# Fitting a minibinder to a Paracoccus plasmid recombination enzyme

The binder covers the side of a long helix on its target, a plasmid recombination enzyme from Paracoccus, and extends onto neighboring strands and loops. This surface mixes nonpolar patches with charged arginines and glutamates. The 77-residue binder meets it with two helices and a trailing loop.

Target sequence: MSERSGKSIFAHKQTYSRKGSSKSRSVSDIADEAERLDGACPHAGNPQPPTILEGIRPSEVVALIEQRIAEQNKLLRRLRKEQPDRKDALRGIRSDTHVMIASVFSFPDPVGDMDQAEYLRWRSDVIVFARDDAARNAAEVLSIVEHLDESHPHVHVLAVPICAERNMRMDAKC

Starting binder, the first lead: MSEELRRIVEEYRREVREIFENYGGEEARRLLAEAWKRFMERYAYAMLELIDERRRNGLPIDEDLRVPALGRFPPPQ

Here is the predicted structure of the unmutated complex.
Amino acid sequence: MSERSGKSIFAHKQTYSRKGSSKSRSVSDIADEAERLDGACPHAGNPQPPTILEGIRPSEVVALIEQRIAEQNKLLRRLRKEQPDRKDALRGIRSDTHVMIASVFSFPDPVGDMDQAEYLRWRSDVIVFARDDAARNAAEVLSIVEHLDESHPHVHVLAVPICAERNMRMDAKC
Amino acid sequence: MSEELRRIVEEYRREVREIFENYGGEEARRLLAEAWKRFMERYAYAMLELIDERRRNGLPIDEDLRVPALGRFPPPQ
């Protein structure tokens, strides 16, 4: 496994809920932007479809989140009937619960002037970093896409939580 | 977190990786949905068993020992 020395990876990372808020966009807003759906990316001059680097399309991430929540709610209803004295452990997911992490990584050189080999090495490093970061946050990466339709290359990573990982991240409490 | 819970999570992560390595598009999405259903049920029952074990041993049951649910990330900025 080759070492990726000398490169820094900077990301803007934020979590999102199905509902969103006055100060934060919803999971649908973020996924629609990453997919480059019509009207979803008003700041891109000439939006182009993303390249899928890993996983499923951004629009499919939201559908999967909704499906998972529906399945979890069915399981919780069944468990509440089986074990009614455990209601505190069996709470459902509200629409304002944050259920997706989105990270945006920007390459420092413009698309028109960048060294392709350097960009591809950086892009590969981003993918490795995103997998490791998701694992540390008890999340799974569902979609990694590349956008070359702005002045600089961007990689968008959409990850979702799989369980309550606070107990599994001892470094956050130690 | 018990060794069993960690094993269940690790097996699920491995399954997801294999799905992405071998499938794409709608087939990958369908396989992910099935894998998550199996994982969610296994994890939920293992967590309830851990809660029972803690009760038998006189240990506290805290909020982090709930049945798995999306949304255990830090509060929004």
């Amino acid at each position: 496994m080759s070492e990726r020395s000398g490169k820094s990876i900077f990301a803007h990372k934020q979590t999102y809920s199905r509902k969103g808020s006055s100060k934060s966009r919803s999971v649908s807003d973020i996924a629609d932007e990453a997919e480059r759906l019509d009207g979803a990316c008003p700041h891109a001059g000439n939006p182009q479809p993303p390249t899928i680097l890993e996983g499923i399309r951004p629009s499919e991430v939201v559908a999967l989140i909704e499906q998972r929540i529906a399945e979890q709610n069915k399981l919780l209803r069944r468990l509440r009937k089986e074990q009614p004295d455990r209601k505190d452990a069996l709470r459902g997911i509200r629409s304002d619960t944050h259920v997706m992490i989105a990270s945006v990584f920007s390459f420092p050189d413009p698309v028109g002037d960048m060294d392709q080999a350097e960009y591809l090495r950086w892009r590969s490093d981003v993918i490795v970093f995103a997998r490791d970061d998701a694992a540390r946050n008890a999340a799974e990466v569902l979609s990694i896409v590349e956008h070359l339709d702005e002045s600089h290359p961007h990689v968008h990573v959409l990850a979702v939580p799989i369980c309550a990982e606070r107990n599994m991240r001892m470094d956050a409490k130690c | 977190m018990s060794e069993e819970l960690r094993r269940i999570v690790e097996e699920y992560r491995r399954e997801v990786r294999e799905i992405f390595e071998n499938y794409g598009g709608e087939e990958a999405r369908r396989l992910l949905a099935e894998a998550w259903k199996r994982f969610m049920e296994r994890y939920a029952y293992a967590m309830l068993e851990l809660i029972d074990e803690r009760r038998r041993n006189g240990l506290p049951i805290d909020e982090d020992l709930r049945v798995p649910a999306l949304g255990r990330f830090p509060p929004p900025q």

All structures and binding effects here are computed estimates that only experiments could confirm. Replacements are always in the binder, and target residues are labelled as such.

## Candidate 1

Problem: What does R13L/W36E/R55Y do to the starting design?

Solution: It is expected to hurt greatly, so the start remains the lead. In the first helix, L13 loses arginine's hydrogen bond to the backbone of target A139. In the second, E36 trades aromatic packing for a salt bridge with target R68, while Y55 gives up a bridge to target D85. The binder also shifts, and no single replacement can be blamed.

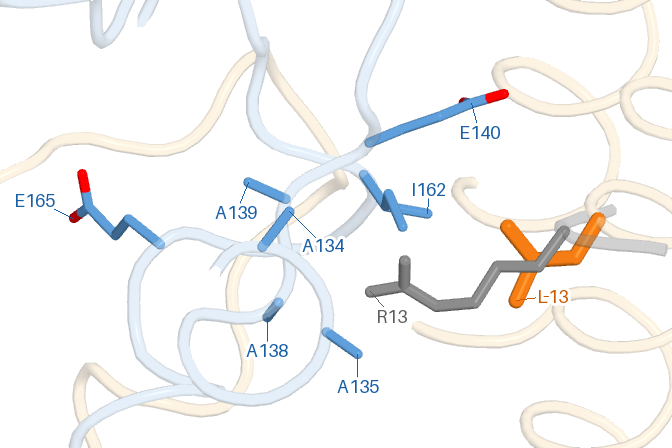
R13L near target A135, A139 and I162, with the old side chain gray, the new one orange and target residues blue. Each close-up shows one of several predicted models, with close polar atoms joined by dashes; the text goes by what most predictions agree on, which may be fewer bonds.

## Candidate 2

Problem: How does the loop replacement R72Y fare?

Solution: It is predicted to be tolerated, but is not kept. Arginine only grazes target C163, A164 and R166, and tyrosine only grazes target H98 and P161. Neither appears to contribute much.

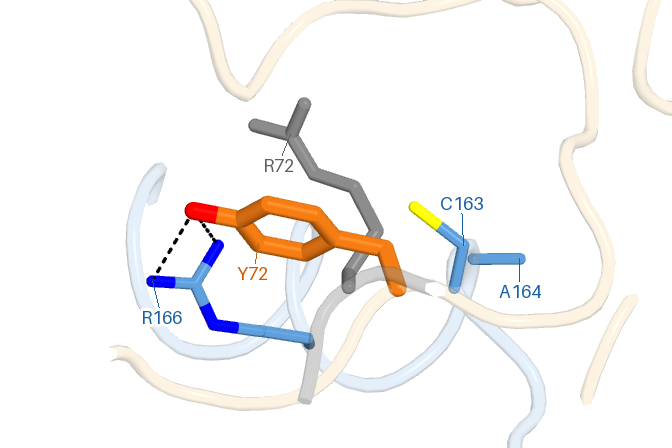
R72Y beside target C163, A164 and R166.

## Candidate 3

Problem: What follows from Y12F/L70F/F73L?

Solution: Predicted binding is about unchanged, and the current lead stays. Lacking a hydroxyl, F12 loses hydrogen bonds to target R68 and E140 but retains its packing. In the loop, F70 reaches target V99 and V160, while the smaller L73 keeps only target I101. Gains and losses may cancel.

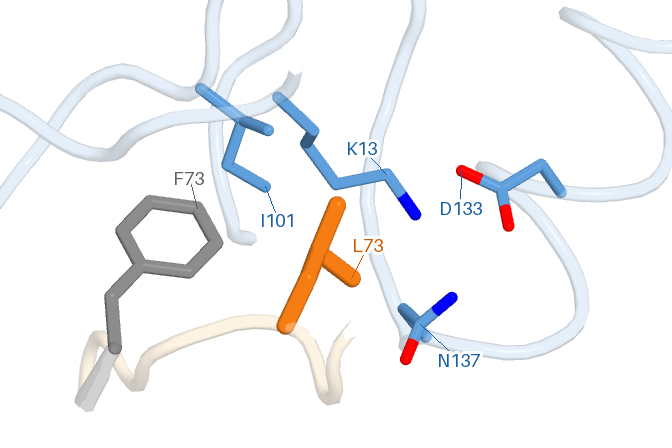
F73L near target K13, I101 and N137, with the old binder laid onto the new pose.

## Candidate 4

Problem: How does R13H/L48V/L70V compare with the current lead?

Solution: It brings a large predicted loss and is dropped. H13 lacks the hydrogen bond to target A139, and V48, in the second helix, scarcely reaches target L79 and R86. V70 finds other partners but leaves target I93 and P161. The shorter side chains may together fill the interface less well.

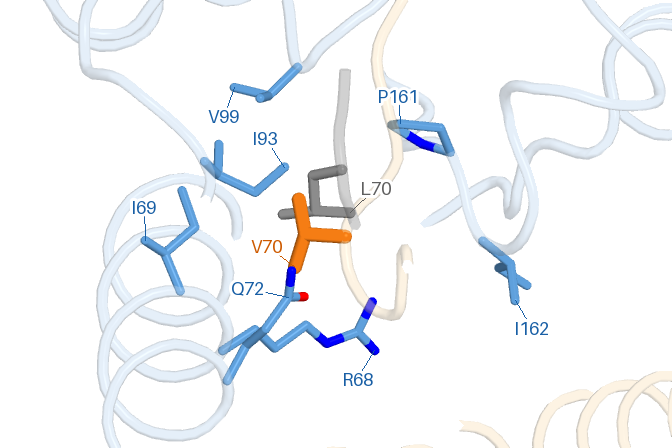
L70V among target R68, I69, I93 and V99.

## Candidate 5

Problem: What is the effect of P68N in the loop?

Solution: It is predicted to boost binding and gives the new lead. Proline makes a backbone hydrogen bond to target Q72. Asparagine instead rests against that residue and hydrogen bonds to the backbone of target R91. Its amide can donate hydrogen bonds, which proline cannot, and this probably helps fasten the binder's loop to the target's.

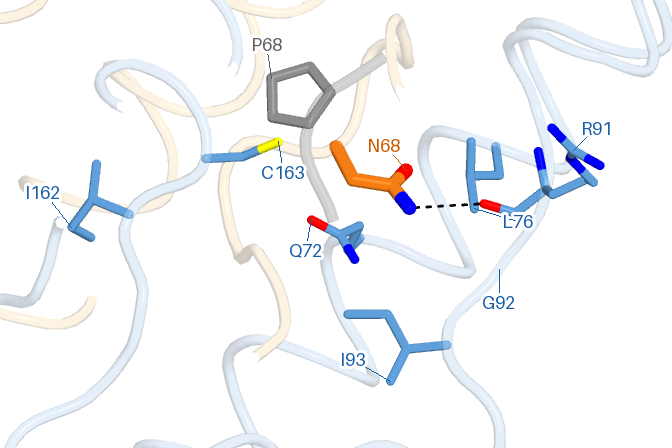
P68N beside target Q72, R91 and G92.

## Candidate 6

Problem: With N68 in place, what does M40H/M47Q/L48W do?

Solution: These second-helix replacements are predicted to diminish binding and are discarded. Q47 hydrogen bonds to target R166 and W48 spreads onto target Q83, R86 and A89, but H40 leaves target E71. The binder shifts, and its V67 loses a backbone hydrogen bond with target A89. The added contacts may come at the cost of the loop's seating.

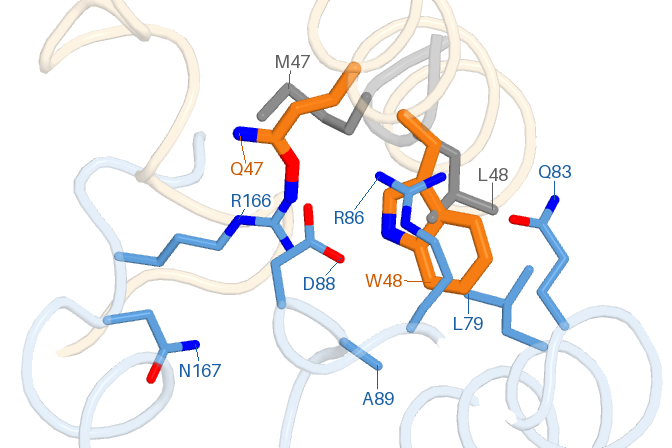
L48W and M47Q with target L79, R86, A89 and R166.

## Candidate 7

Problem: Does R13N/L50N change predicted binding?

Solution: It is expected to hurt, so the current lead stands. There, R13 forms a salt bridge with target E165, which the short, neutral asparagine cannot reproduce. Position 50 has little target contact either way, making the lost bridge the likelier cause, although asparagine may also destabilize either helix.

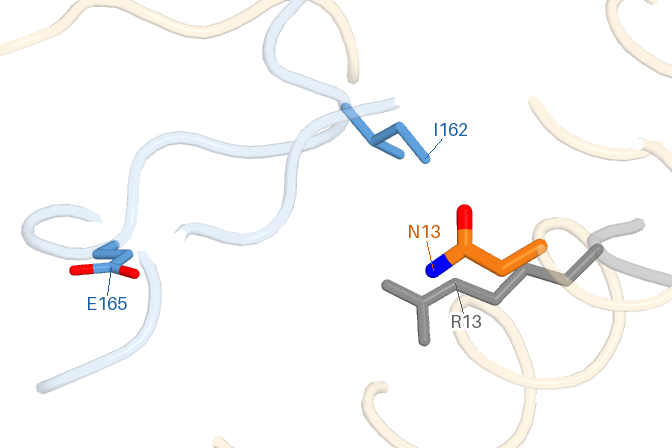
R13N near target I162 and E165.

## Candidate 8

Problem: What comes of F20L/W36F/D64N?

Solution: The result is a predicted gain, and all three replacements enter the lead. L20, in the first helix, loosens its contact with target G55 and L142. F36 still lies against target R68, and loop residue N64 loses the salt bridge to target R166. These local changes do not explain the gain, though new contacts from binder L5 to target M168 and binder L70 to target R68 and Q72 may contribute.

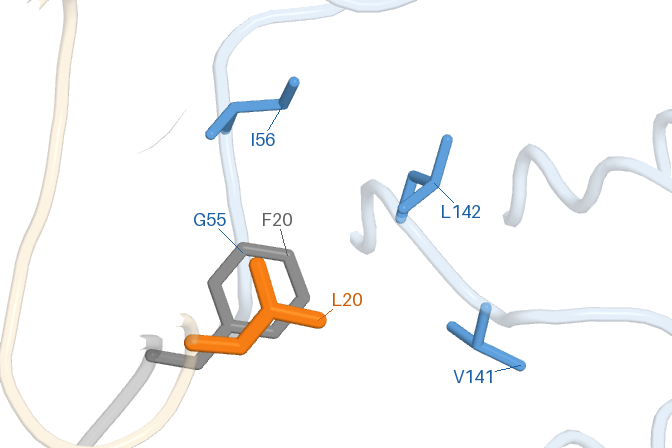
F20L facing target G55, V141 and L142.

## Candidate 9

Problem: Where does R29M/E63T/F73Q stand against this lead?

Solution: It is predicted to be damaging and is set aside. F73 nestles among target T15, M100, I101 and P161 and shares a backbone hydrogen bond with target H98; polar Q73 gives up all of this. M29 loses polar links to target E60 and Q67, while position 63 has no steady contact either way. Vacating the largely nonpolar patch is a plausible cause.

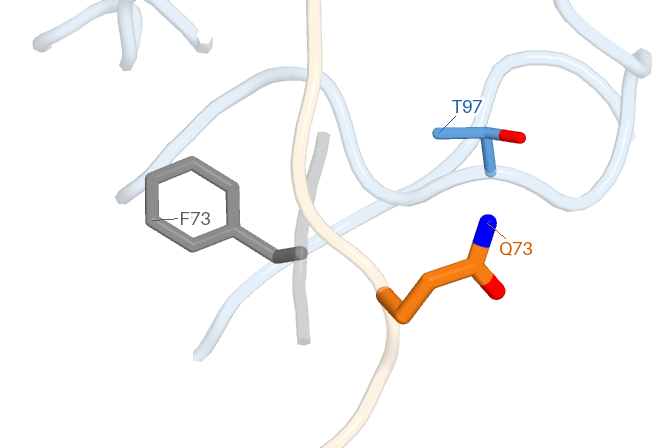
F73Q near target T97, with the old binder laid onto the new pose.

## Candidate 10

Problem: What happens with L20W/K37N?

Solution: A predicted loss leaves the current lead in place. W20 reaches target G55 and I56, but binder L32 loses contact with target I56 and L64, perhaps displaced by the large ring. In the second helix, N37 still touches target E71 but lacks lysine's salt bridge. Either change could be responsible.

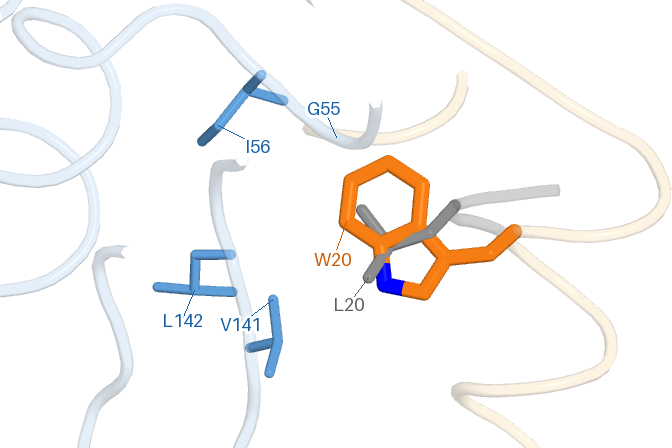
L20W beside target G55, I56 and L142.

## Candidate 11

Problem: How does the interface respond to Y12K/Y43L?

Solution: The pair is predicted to diminish binding sharply and is not kept. K12 forms a salt bridge with target E140, but puts a positive charge beside target R68, whereas neutral tyrosine hydrogen bonds to both. L43, in the second helix, loses a hydrogen bond to target N167. Repulsion may matter, since uncharged F12 is tolerated in candidate 3.

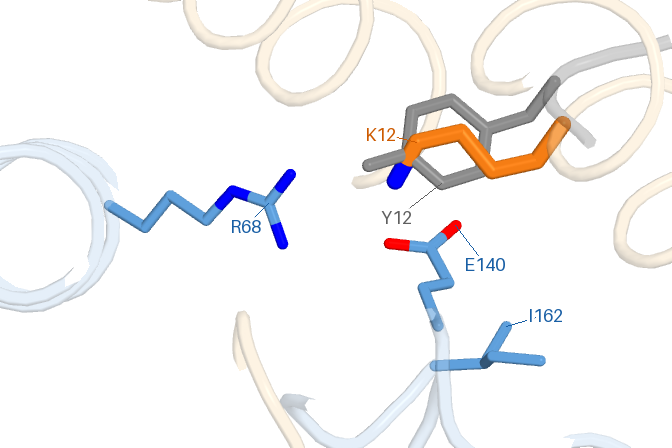
Y12K with target R68, E140 and I162.

## Candidate 12

Problem: What should be expected of I51W/L70Y?

Solution: It is predicted to be highly damaging, and the current lead stays. W51, in the second helix, settles against target A89. Y70 keeps target I69 but trades target R68, Q72 and I93 for target I65 and V160. Because candidate 3 tolerates F70, tyrosine's hydroxyl or the bulk of W51 seems a likelier cause than the ring itself.

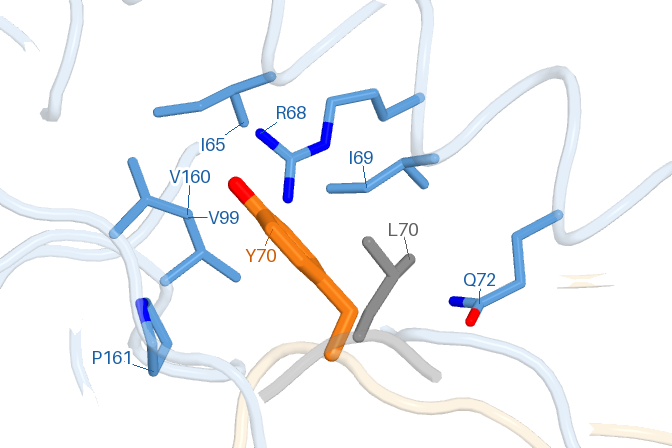
L70Y among target I65, I69, Q72 and V160.

## Candidate 13

Problem: What does D52A do in the second helix?

Solution: It is expected to hurt and is dropped. Aspartate forms a salt bridge with target R86, which small, uncharged alanine merely brushes. As the only replacement, it suggests that this charge pair supports the interface.

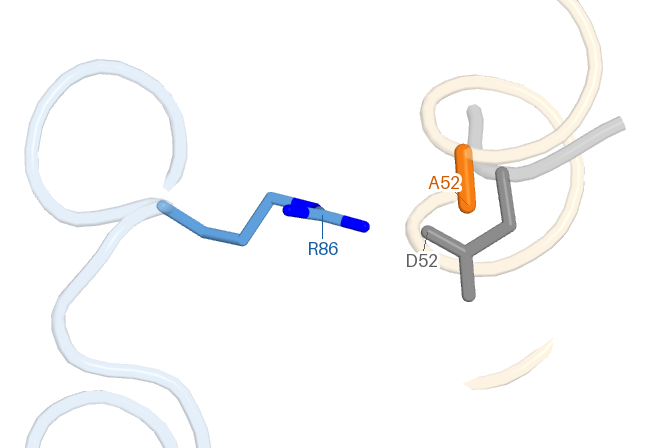
D52A opposite target R86.

## Candidate 14

Problem: How does V16F/R72M fare?

Solution: The pair gives a predicted loss and is not retained. F16, in the first helix, adds contact with target L142, and M72 moves onto target T15, H98, I101 and P161. However, binder Y12 loses its hold on target E140, and the patch M72 enters is the one binder F73 occupies in the current lead. The newcomers may compete with their neighbors.

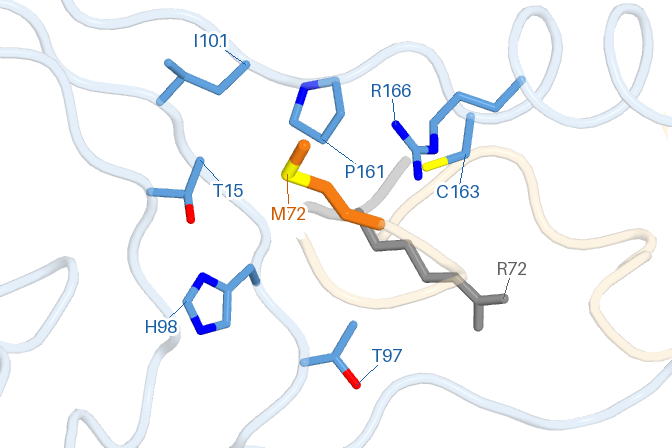
R72M near target T15, H98, I101 and P161.

## Candidate 15

Problem: What is the effect of A33L/L70I?

Solution: It is predicted to be advantageous and becomes the current lead. In the second helix, alanine hardly reaches the target, whereas L33 lies along target Q67 and R68. I70 keeps leucine's partners, target R68, I69, Q72 and I93. Better filling at either position could account for the gain.

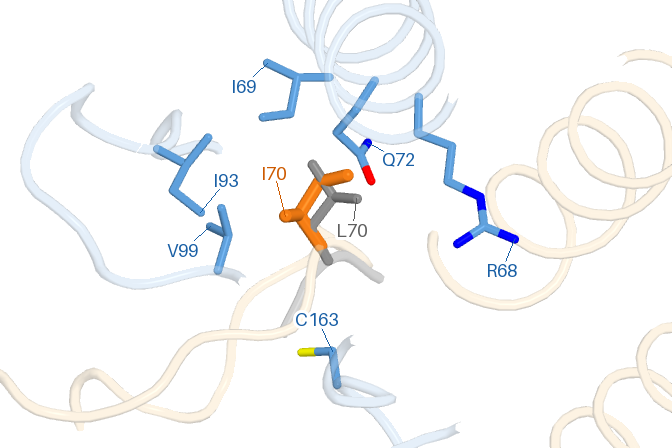
L70I among target R68, I69, Q72 and I93.

## Candidate 16

Problem: What follows from I70P?

Solution: It is predicted to diminish binding, so I70 stays. Proline only skims the surface that isoleucine covers, and binder N68 and A69 both lose contacts with target Q72. Its compact ring probably underfills the site while constraining the loop's backbone.

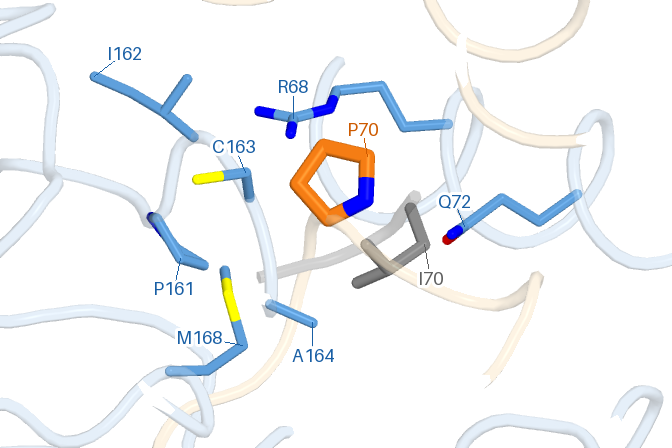
I70P near target R68, Q72 and P161.

## Candidate 17

Problem: What does the charge reversal R29E do?

Solution: It is predicted to be neutral, and the current lead keeps R29. Glutamate forfeits a salt bridge with target E60 and a hydrogen bond to target Q67, and brings like charges together. The contacts do not explain this tolerance, though water may screen the charges.

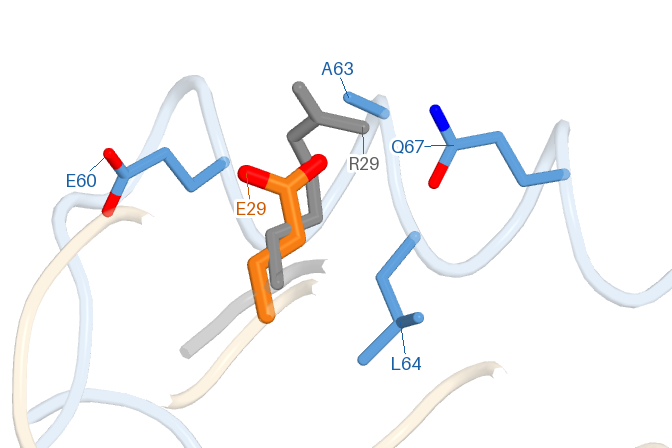
R29E beside target E60, L64 and Q67.

## What this target wants from a binder

The best design is candidate 15, carrying F20L/A33L/W36F/D64N/P68N/L70I. It has a confidently modelled interface and a large predicted gain over the start.

Final binder: MSEELRRIVEEYRREVREILENYGGEEARRLLLEAFKRFMERYAYAMLELIDERRRNGLPIDENLRVNAIGRFPPPQ

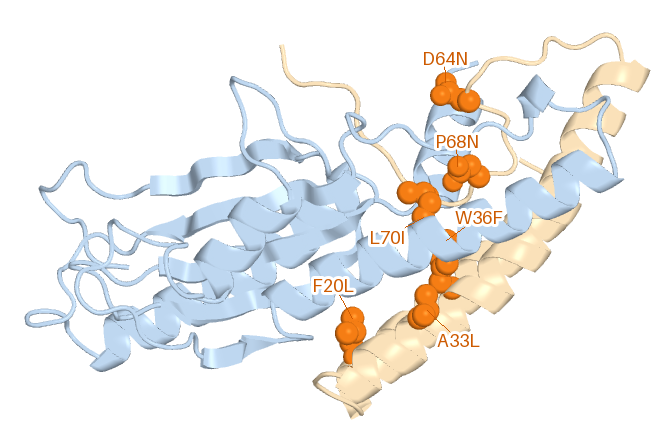
The final complex, with the target pale blue, the binder pale orange and side chains that differ from the start as orange spheres.

The predictions favor a closely seated binder loop, with a hydrogen-bonding asparagine at 68 and a substantial nonpolar side chain, such as isoleucine, at 70. They also favor an acid at 52, facing target R86. Single replacements support each of these choices.

Combined replacements suggest, less firmly, a hydrophobic residue at 73, arginine at 13, an uncharged aromatic ring at 12, and leucine at 33 with phenylalanine at 36 along the target helix. Position 29 accepts either charge.

The predictions disfavor proline at 70 and alanine at 52, and more tentatively lysine at 12 and glutamine at 73. They also caution against extra bulk that wins new contacts while unseating existing ones.